How does a small protein grip a surface where acidic side chains sit beside an exposed tryptophan? Carboxylates need polar partners, while an indole ring favors nonpolar cover. This is the problem that a DUF302 domain-containing protein from Burkholderiaceae poses to our 63-residue helical minibinder. Nothing here has been made or tested; all structures and outcomes are computed.

Target sequence: MTSTIVQTNLSVTHVSEIFEIAPDEFCWLFEQQLGKLDHGALELMYQDPAAAEARIAEMEGPHGLMLFDKLDHGVLFALGGEPRVSIRYHIGNPLVAWRMTRHDMRAALYAPLTLLVFSNGDQVTQVEYDLPSSLFSRFGDAVGAVGKVLDEKLRAIFSALANQEAR

Starting binder, our first lead: MEENAKEEEGLSPDQKHRLRRRRFYQSLMEEFQAKLAASKSPAERAEYREKIAILRRFKARYN

Backbone model:
């Protein structure tokens, strides 16, 4: 036998939040809350880790989370003739990921964070994700504490988007 | 805040929503306009102008 399989049921806290904001406005505003990862900083990691770390720190954005990638699931609705907004966001911070993966490499399964931003109508945007602390807590106290910090970062972003009248 | 409450007096929920969205986008545009005025970088200035143009379009939806 060349493999061993272990299956485990896990409990996670799922978050769903609804915003009375048009989907394209929401996505634009949401992306303004994120830093932008310059891939050159990651490439520099192989040559000069200290310089790469410094460059990444400069790109973190207002909440310390950066946009890694987007996957447009809404385009697939062209198959049904009914266009939709549905975008899978990958957001995170390589320096935060390192604080977790250095203790348990399995944390990389959930870093960067995954969020779905979608709408079933043109006036409302829905955000769904699994709460970071609930994903990371099983990797020990050090990793779980980072998960709680990530919870707070997400809350800060979405509270800012929800509380636009205070501006 | 007191002035906002007075402007909203007697408005329907939809009218309040439109007014609050216009205020929000106007405030955000003013923030980027200040950054544009302070910036000497041509690349930064172009980026702020683009953001202001986008925000102006969003605001116009609620006129």
């Amino acid at each position: 036998m060349t493999s061993t399989i272990v299956q485990t049921n896990l409990s996670v806290t799922h978050v769903s939040e609804i915003f009375e904001i048009a989907p394209d406005e929401f996505c634009w505003l949401f992306e303004q809350q994120l830093g932008k990862l310059d891939h050159g900083a990651l490439e520099l990691m192989y040559q000069d880790p200290a310089a790469a770390e410094a460059r990444i720190a400069e790109m973190e954005g207002p909440h310390g989370l950066m946009l890694f990638d987007k996957l447009d699931h809404g385009v697939l609705f062209a198959l049904g003739g009914e266009p939709r907004v549905s975008i899978r966001y990958h957001i995170g911070n390589p320096l935060v990921a390192w604080r977790m993966t250095r203790h348990d490499m399995r944390a990389a399964l959930y870093a960067p964070l995954t969020l779905l931003v979608f709408s079933n109508g043109d006036q409302v945007t829905q955000v769904e994700y699994d709460l970071p602390s609930s994903l990371f807590s099983r990797f020990g106290d050090a990793v779980g504490a980072v998960g709680k910090v990530l919870d707070e970062k997400l809350r800060a972003i979405f509270s800012a988007l929800a509380n636009q009248e205070a501006r | 805040m007191e002035e906002n409450a007075k402007e909203e007096e007697g408005l329907s929920p939809d009218q309040k929503h439109r007014l609050r969205r216009r205020r929000f986008y106007q405030s955000l545009m003013e923030e980027f306009q200040a950054k544009l005025a302070a910036s000497k970088s041509p690349a930064e200035r172009a980026e702020y102008r683009e953001k202001i143009a986008i925000l102006r379009r969003f605001k116009a939806r609620y006129n």

Is the R20H, R21L design worth synthesizing for tighter binding?

Prediction: No, it probably binds far worse. In the binder's second helix, Arg20 forms a salt bridge with target Glu165, while Arg21 pairs with target Glu25 and hydrogen-bonds to Gln164. The mutant has no reliable placement, plausibly because both positive charges are gone.

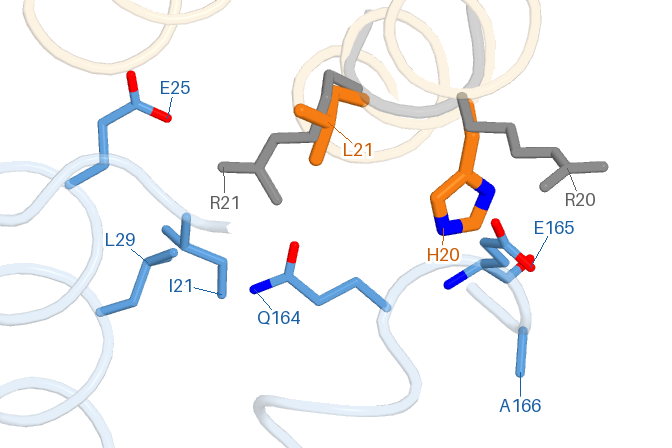
R20H and R21L on the earlier pose near target Glu25 and Glu165, with old side chains gray, new ones orange and target residues blue. Here and below, any dashes link polar atoms that lie close in one sampled model; only those that persist from model to model count as bonds in the text.

Do F24V and K51T strengthen or weaken binding?

Prediction: They strengthen it, and this design becomes the current lead. Binder Val24 keeps phenylalanine's contact with target Gln164 but gives up Leu29 and Arg167. In helix 3, Thr51 still touches target Trp28 but lacks lysine's hydrogen bond to Gln32. Binder His17 also gains contact with target Glu20. These contacts do not readily explain the improvement.

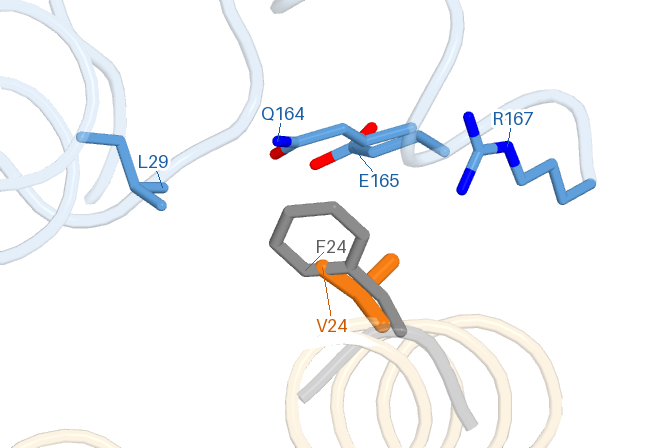
F24V beside target Leu29, Gln164 and Arg167.

Do H17N and I54L undermine what the current lead does well?

Prediction: Yes, they undermine it. Binder position 17 trades packing on target Glu20 for a hydrogen bond to Gln164, while position 54 stays against target Trp28. Despite added packing on that ring elsewhere, binder Arg21 exchanges its salt bridge to target Glu25 for a hydrogen bond to Glu20's backbone, possibly a poor bargain.

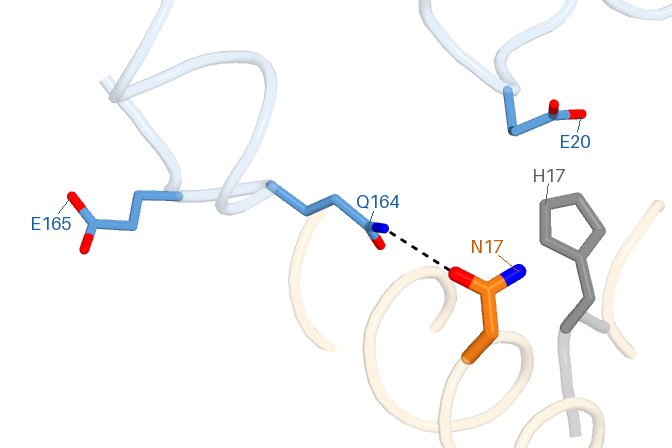
H17N near target Glu20 and Gln164.

Are A34E and A46K likely to make the binder stickier?

Prediction: No, binding is likely unchanged, and the lead stays. Neither position steadily touches the target, before or after.

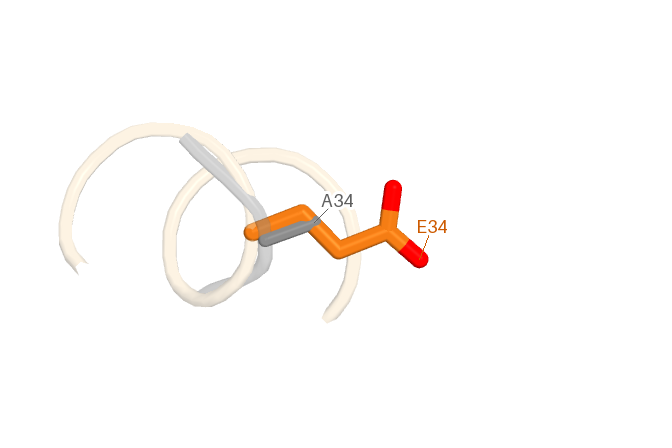
A34E, with no target residue close enough to draw.

Would H17R with L55V be worth making for a tighter grip?

Prediction: No, it probably binds worse. Binder Val55 touches target Trp28 as leucine does, and Arg17 turns packing against target Glu20 into a salt bridge. But binder Arg21 again leaves target Glu25 for Glu20's backbone, so one ion pair may come at another's expense.

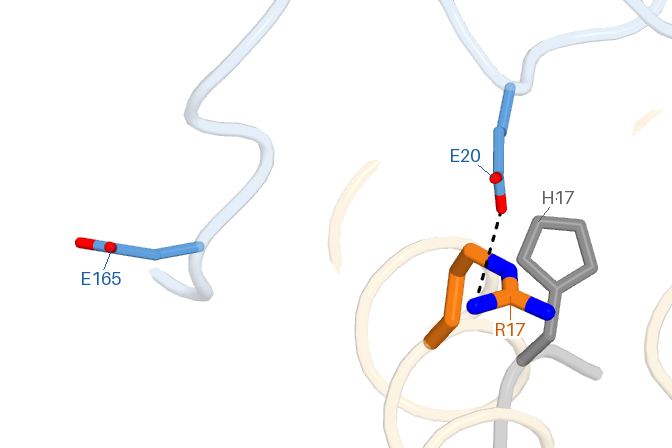
H17R near target Glu20 and Glu165.

Should we expect F58P and R61K to strengthen or weaken binding?

Prediction: They weaken it greatly, leaving no convincing complex. In the lead, Phe58 rests against target Glu25 and Trp28, and Arg61 bridges target Asp24 and Glu25. Proline probably disturbs helix 3, and lysine may span two acids less well than arginine.

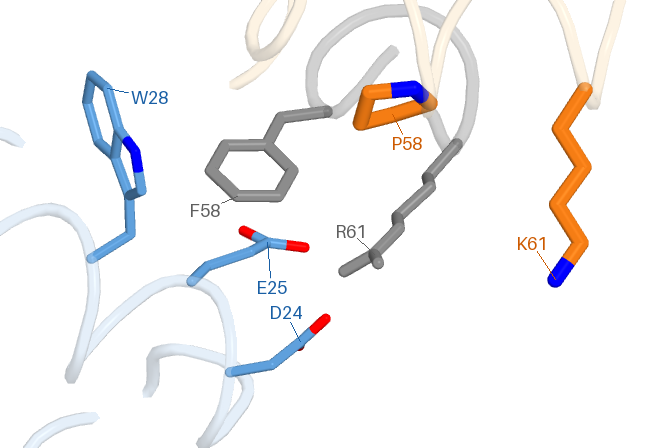
F58P and R61K on the earlier pose, with target Asp24, Glu25 and Trp28.

Do M1S and H17Y undercut the current lead?

Prediction: No, they build on it, and both carry forward. Binder position 1 has no steady contact either way, making Tyr17 the likelier contributor. It preserves histidine's packing against target Glu20, hydrogen-bonds to that residue's backbone and reaches target Gln123. A longer ring with a polar tip seems suited to these loops.

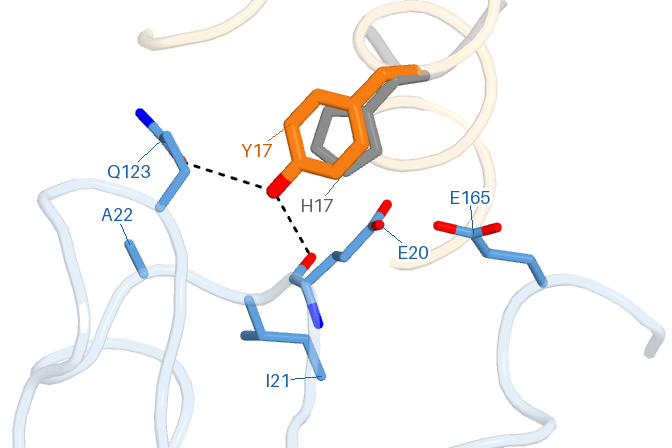
H17Y among target Glu20, Ile21, Ala22 and Gln123.

Will Y17Q, R20S and Y62R make the binder stickier?

Prediction: No, likely far less sticky, with no dependable pose. The lead's Tyr17 meets target Glu20 and Gln123, its Arg20 lies against target Glu165, and its Tyr62 hydrogen-bonds to target Glu25. With all three replaced, we cannot apportion blame.

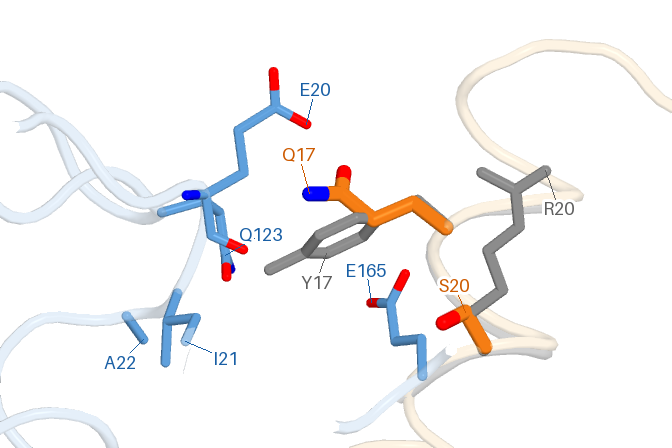
Y17Q and R20S on the earlier pose, near target Glu20, Gln123 and Glu165.

Does the R20N, R21W, F58V design merit synthesis as a tighter binder?

Prediction: No, it probably binds much worse, and its placement is uncertain. Tryptophan cannot reproduce binder Arg21's salt bridge to target Glu25. Shorter side chains at binder positions 20 and 58 may also sacrifice packing on target Glu165 and Trp28, respectively.

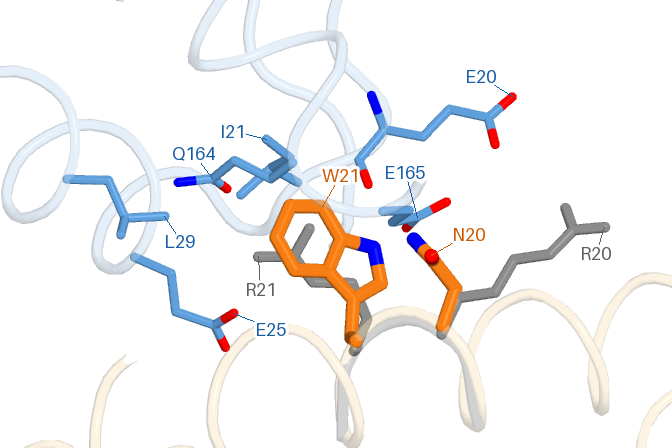
R20N and R21W on the earlier pose, near target Ile21, Glu25 and Glu165.

Is binding stronger or weaker with Y17T and R20W?

Prediction: Much weaker. The binder sits differently, and neither new residue holds a steady contact, whereas their predecessors touch target Glu20, Gln123 and Glu165. Threonine may be too short to stand in for tyrosine.

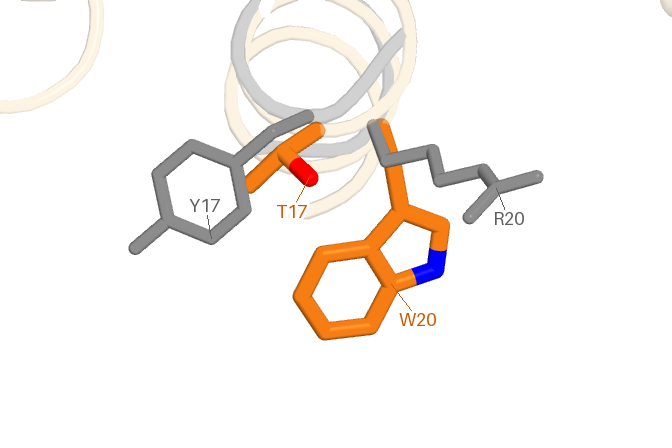
Y17T and R20W, with the old binder laid onto the new pose.

Do N4F and R21P undermine the lead's strengths?

Prediction: Yes, severely, and no trustworthy pose emerges. Binder Asn4, in helix 1, has no steady target partner, but Arg21 touches target Ile21 and pairs with Glu25. Proline is the likelier culprit, removing both that charge and a backbone hydrogen-bond donor in helix 2.

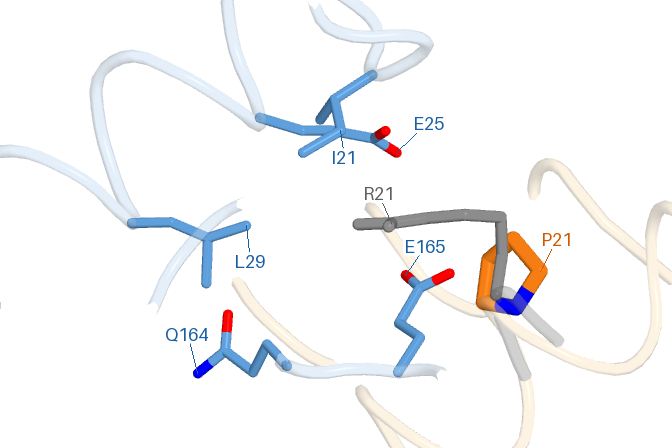
R21P near target Ile21, Glu25 and Leu29.

Are L28K, L55T and Y62D likely to add stickiness?

Prediction: No, the design is likely far less sticky and finds no clear seat. The lead's Leu28 only grazes target Leu29 and Gln164, its Leu55 covers target Trp28, and its Tyr62 bonds to target Glu25. Aspartate could repel that glutamate, while threonine offers the indole less nonpolar surface.

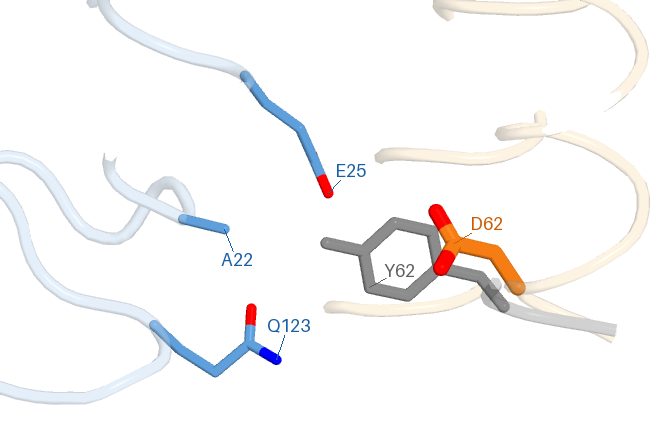
Y62D on the earlier pose, near target Ala22, Glu25 and Gln123.

If we want tighter binding, is N4Y with I54T worth synthesizing?

Prediction: Probably not; binding looks unchanged, so neither is kept. Binder Tyr4 merely brushes target Arg167, and Thr54 retains isoleucine's contact with target Trp28. Position 54 apparently tolerates a smaller, more polar branched residue.

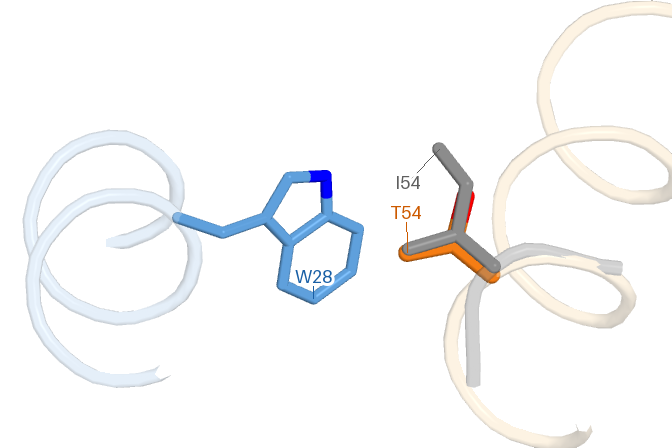
I54T beside target Trp28.

Do V24Y and R61Y tighten or loosen binding?

Prediction: They loosen it sharply, leaving the pose unresolved. Tyrosine cannot replace binder Arg61's salt bridges to target Asp24 and Glu25. A ring may also fit poorly where binder Val24 meets target Gln164 and Glu165.

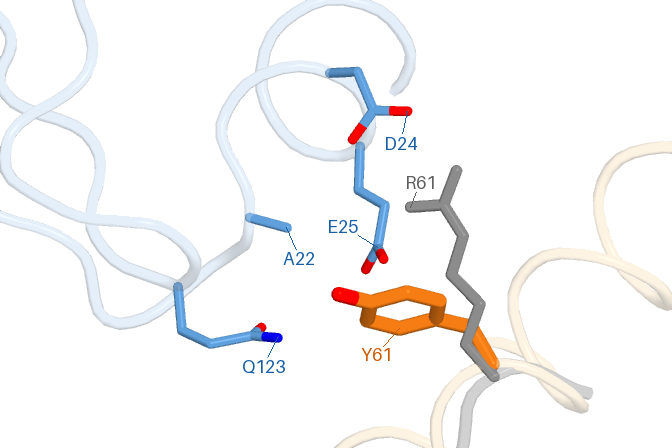
R61Y on the earlier pose, near target Asp24 and Glu25.

Do T51I and F58N erode what the current lead achieves?

Prediction: Yes, badly, with no credible docking. Binder Thr51 and Phe58 both touch target Trp28. Isoleucine could plausibly do likewise, so suspicion falls on exchanging a broad aromatic face for a small amide.

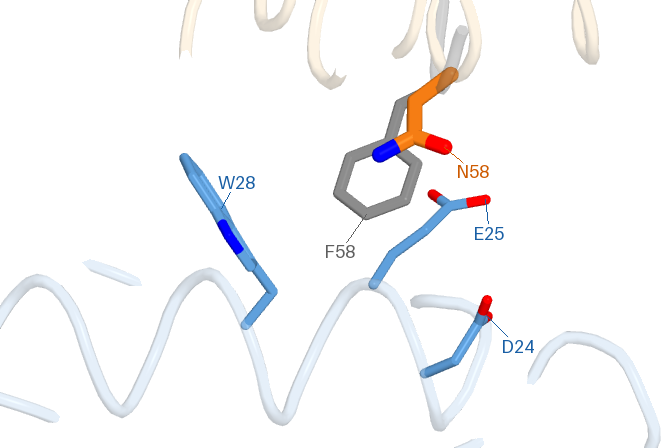
F58N on the earlier pose, near target Glu25 and Trp28.

Would Y17K and Y62N give a stickier binder?

Prediction: No, likely a much less sticky one. The pose changes, and the tyrosines' contacts with target Glu20, Gln123 and Glu25 have no steady replacements at either position. Added positive charge apparently cannot make up for both rings, even on this acidic surface.

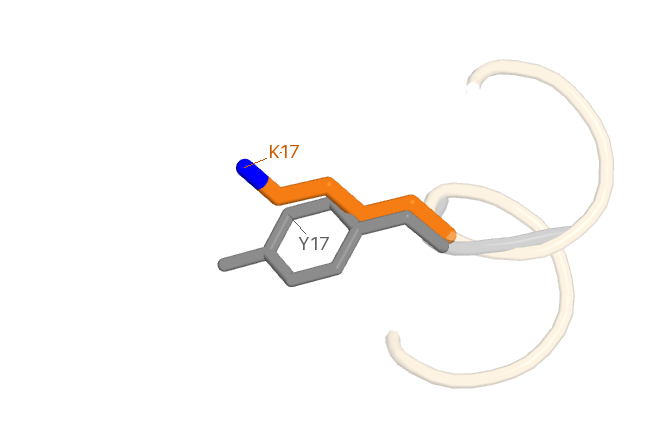
Y17K, with the old binder laid onto the new pose.

Is the K40S, E44K, T51K design worth making for tighter binding?

Prediction: Yes, likely worth it, and it becomes the lead. Binder Lys51 keeps contact with target Trp28 and restores the hydrogen bond to Gln32, although binder Val24 loses touch with target Glu165. Binder positions 40 and 44 make no steady target contact before or after. The restored bond may help, but no design isolates it.

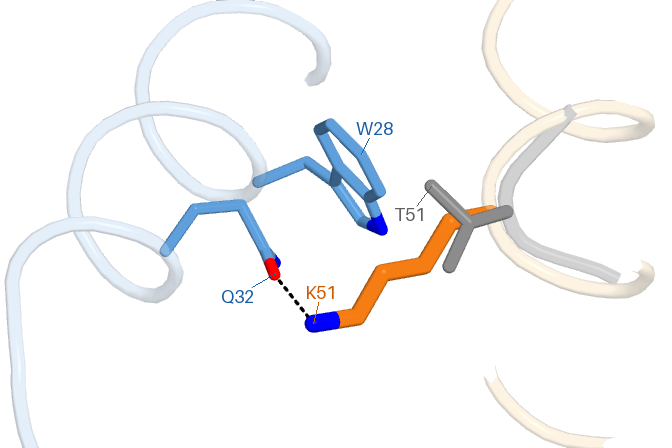
T51K beside target Trp28 and Gln32.

This design is the best overall, predicted to bind far better than the start. It carries M1S, H17Y, F24V, K40S and E44K, with position 51 back to lysine.

Final sequence: SEENAKEEEGLSPDQKYRLRRRRVYQSLMEEFQAKLAASSSPAKRAEYREKIAILRRFKARYN

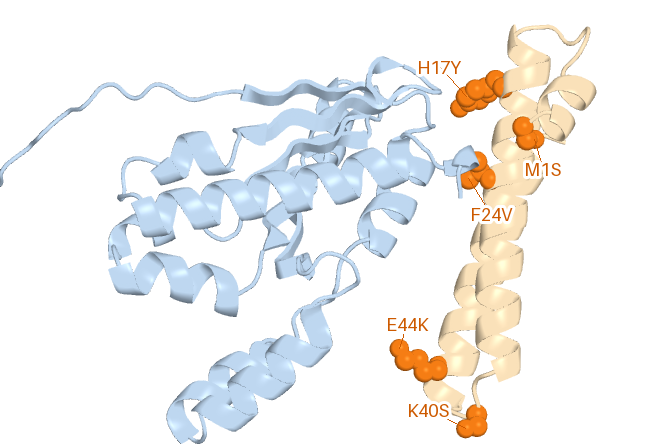
The final complex, with the target pale blue, the binder pale orange and side chains that differ from the start as orange spheres.

So what does this target want? Around its Trp28, the predictions favor cover from binder helix 3: aromatic Phe58, aliphatic Leu55, a more tolerant position 54, and Lys51, whose long chain packs while its tip reaches target Gln32. For target Asp24 and Glu25, they favor binder Arg61, with binder Tyr25 and Tyr62 hydrogen-bonding to the glutamate.

Along binder helix 2, they favor tyrosine at 17 against the target's loops, probably a compact residue at 24, and arginine at 21. That arginine pairs with target Glu25 in earlier leads, though the final model shows only packing on target Ile21. The predictions argue against prolines in these helices, an acid facing target Glu25, and replacing binder arginines 20, 21 and 61 or the rings at 17, 58 and 62. Because the mutations come in groups, each individual preference remains an inference.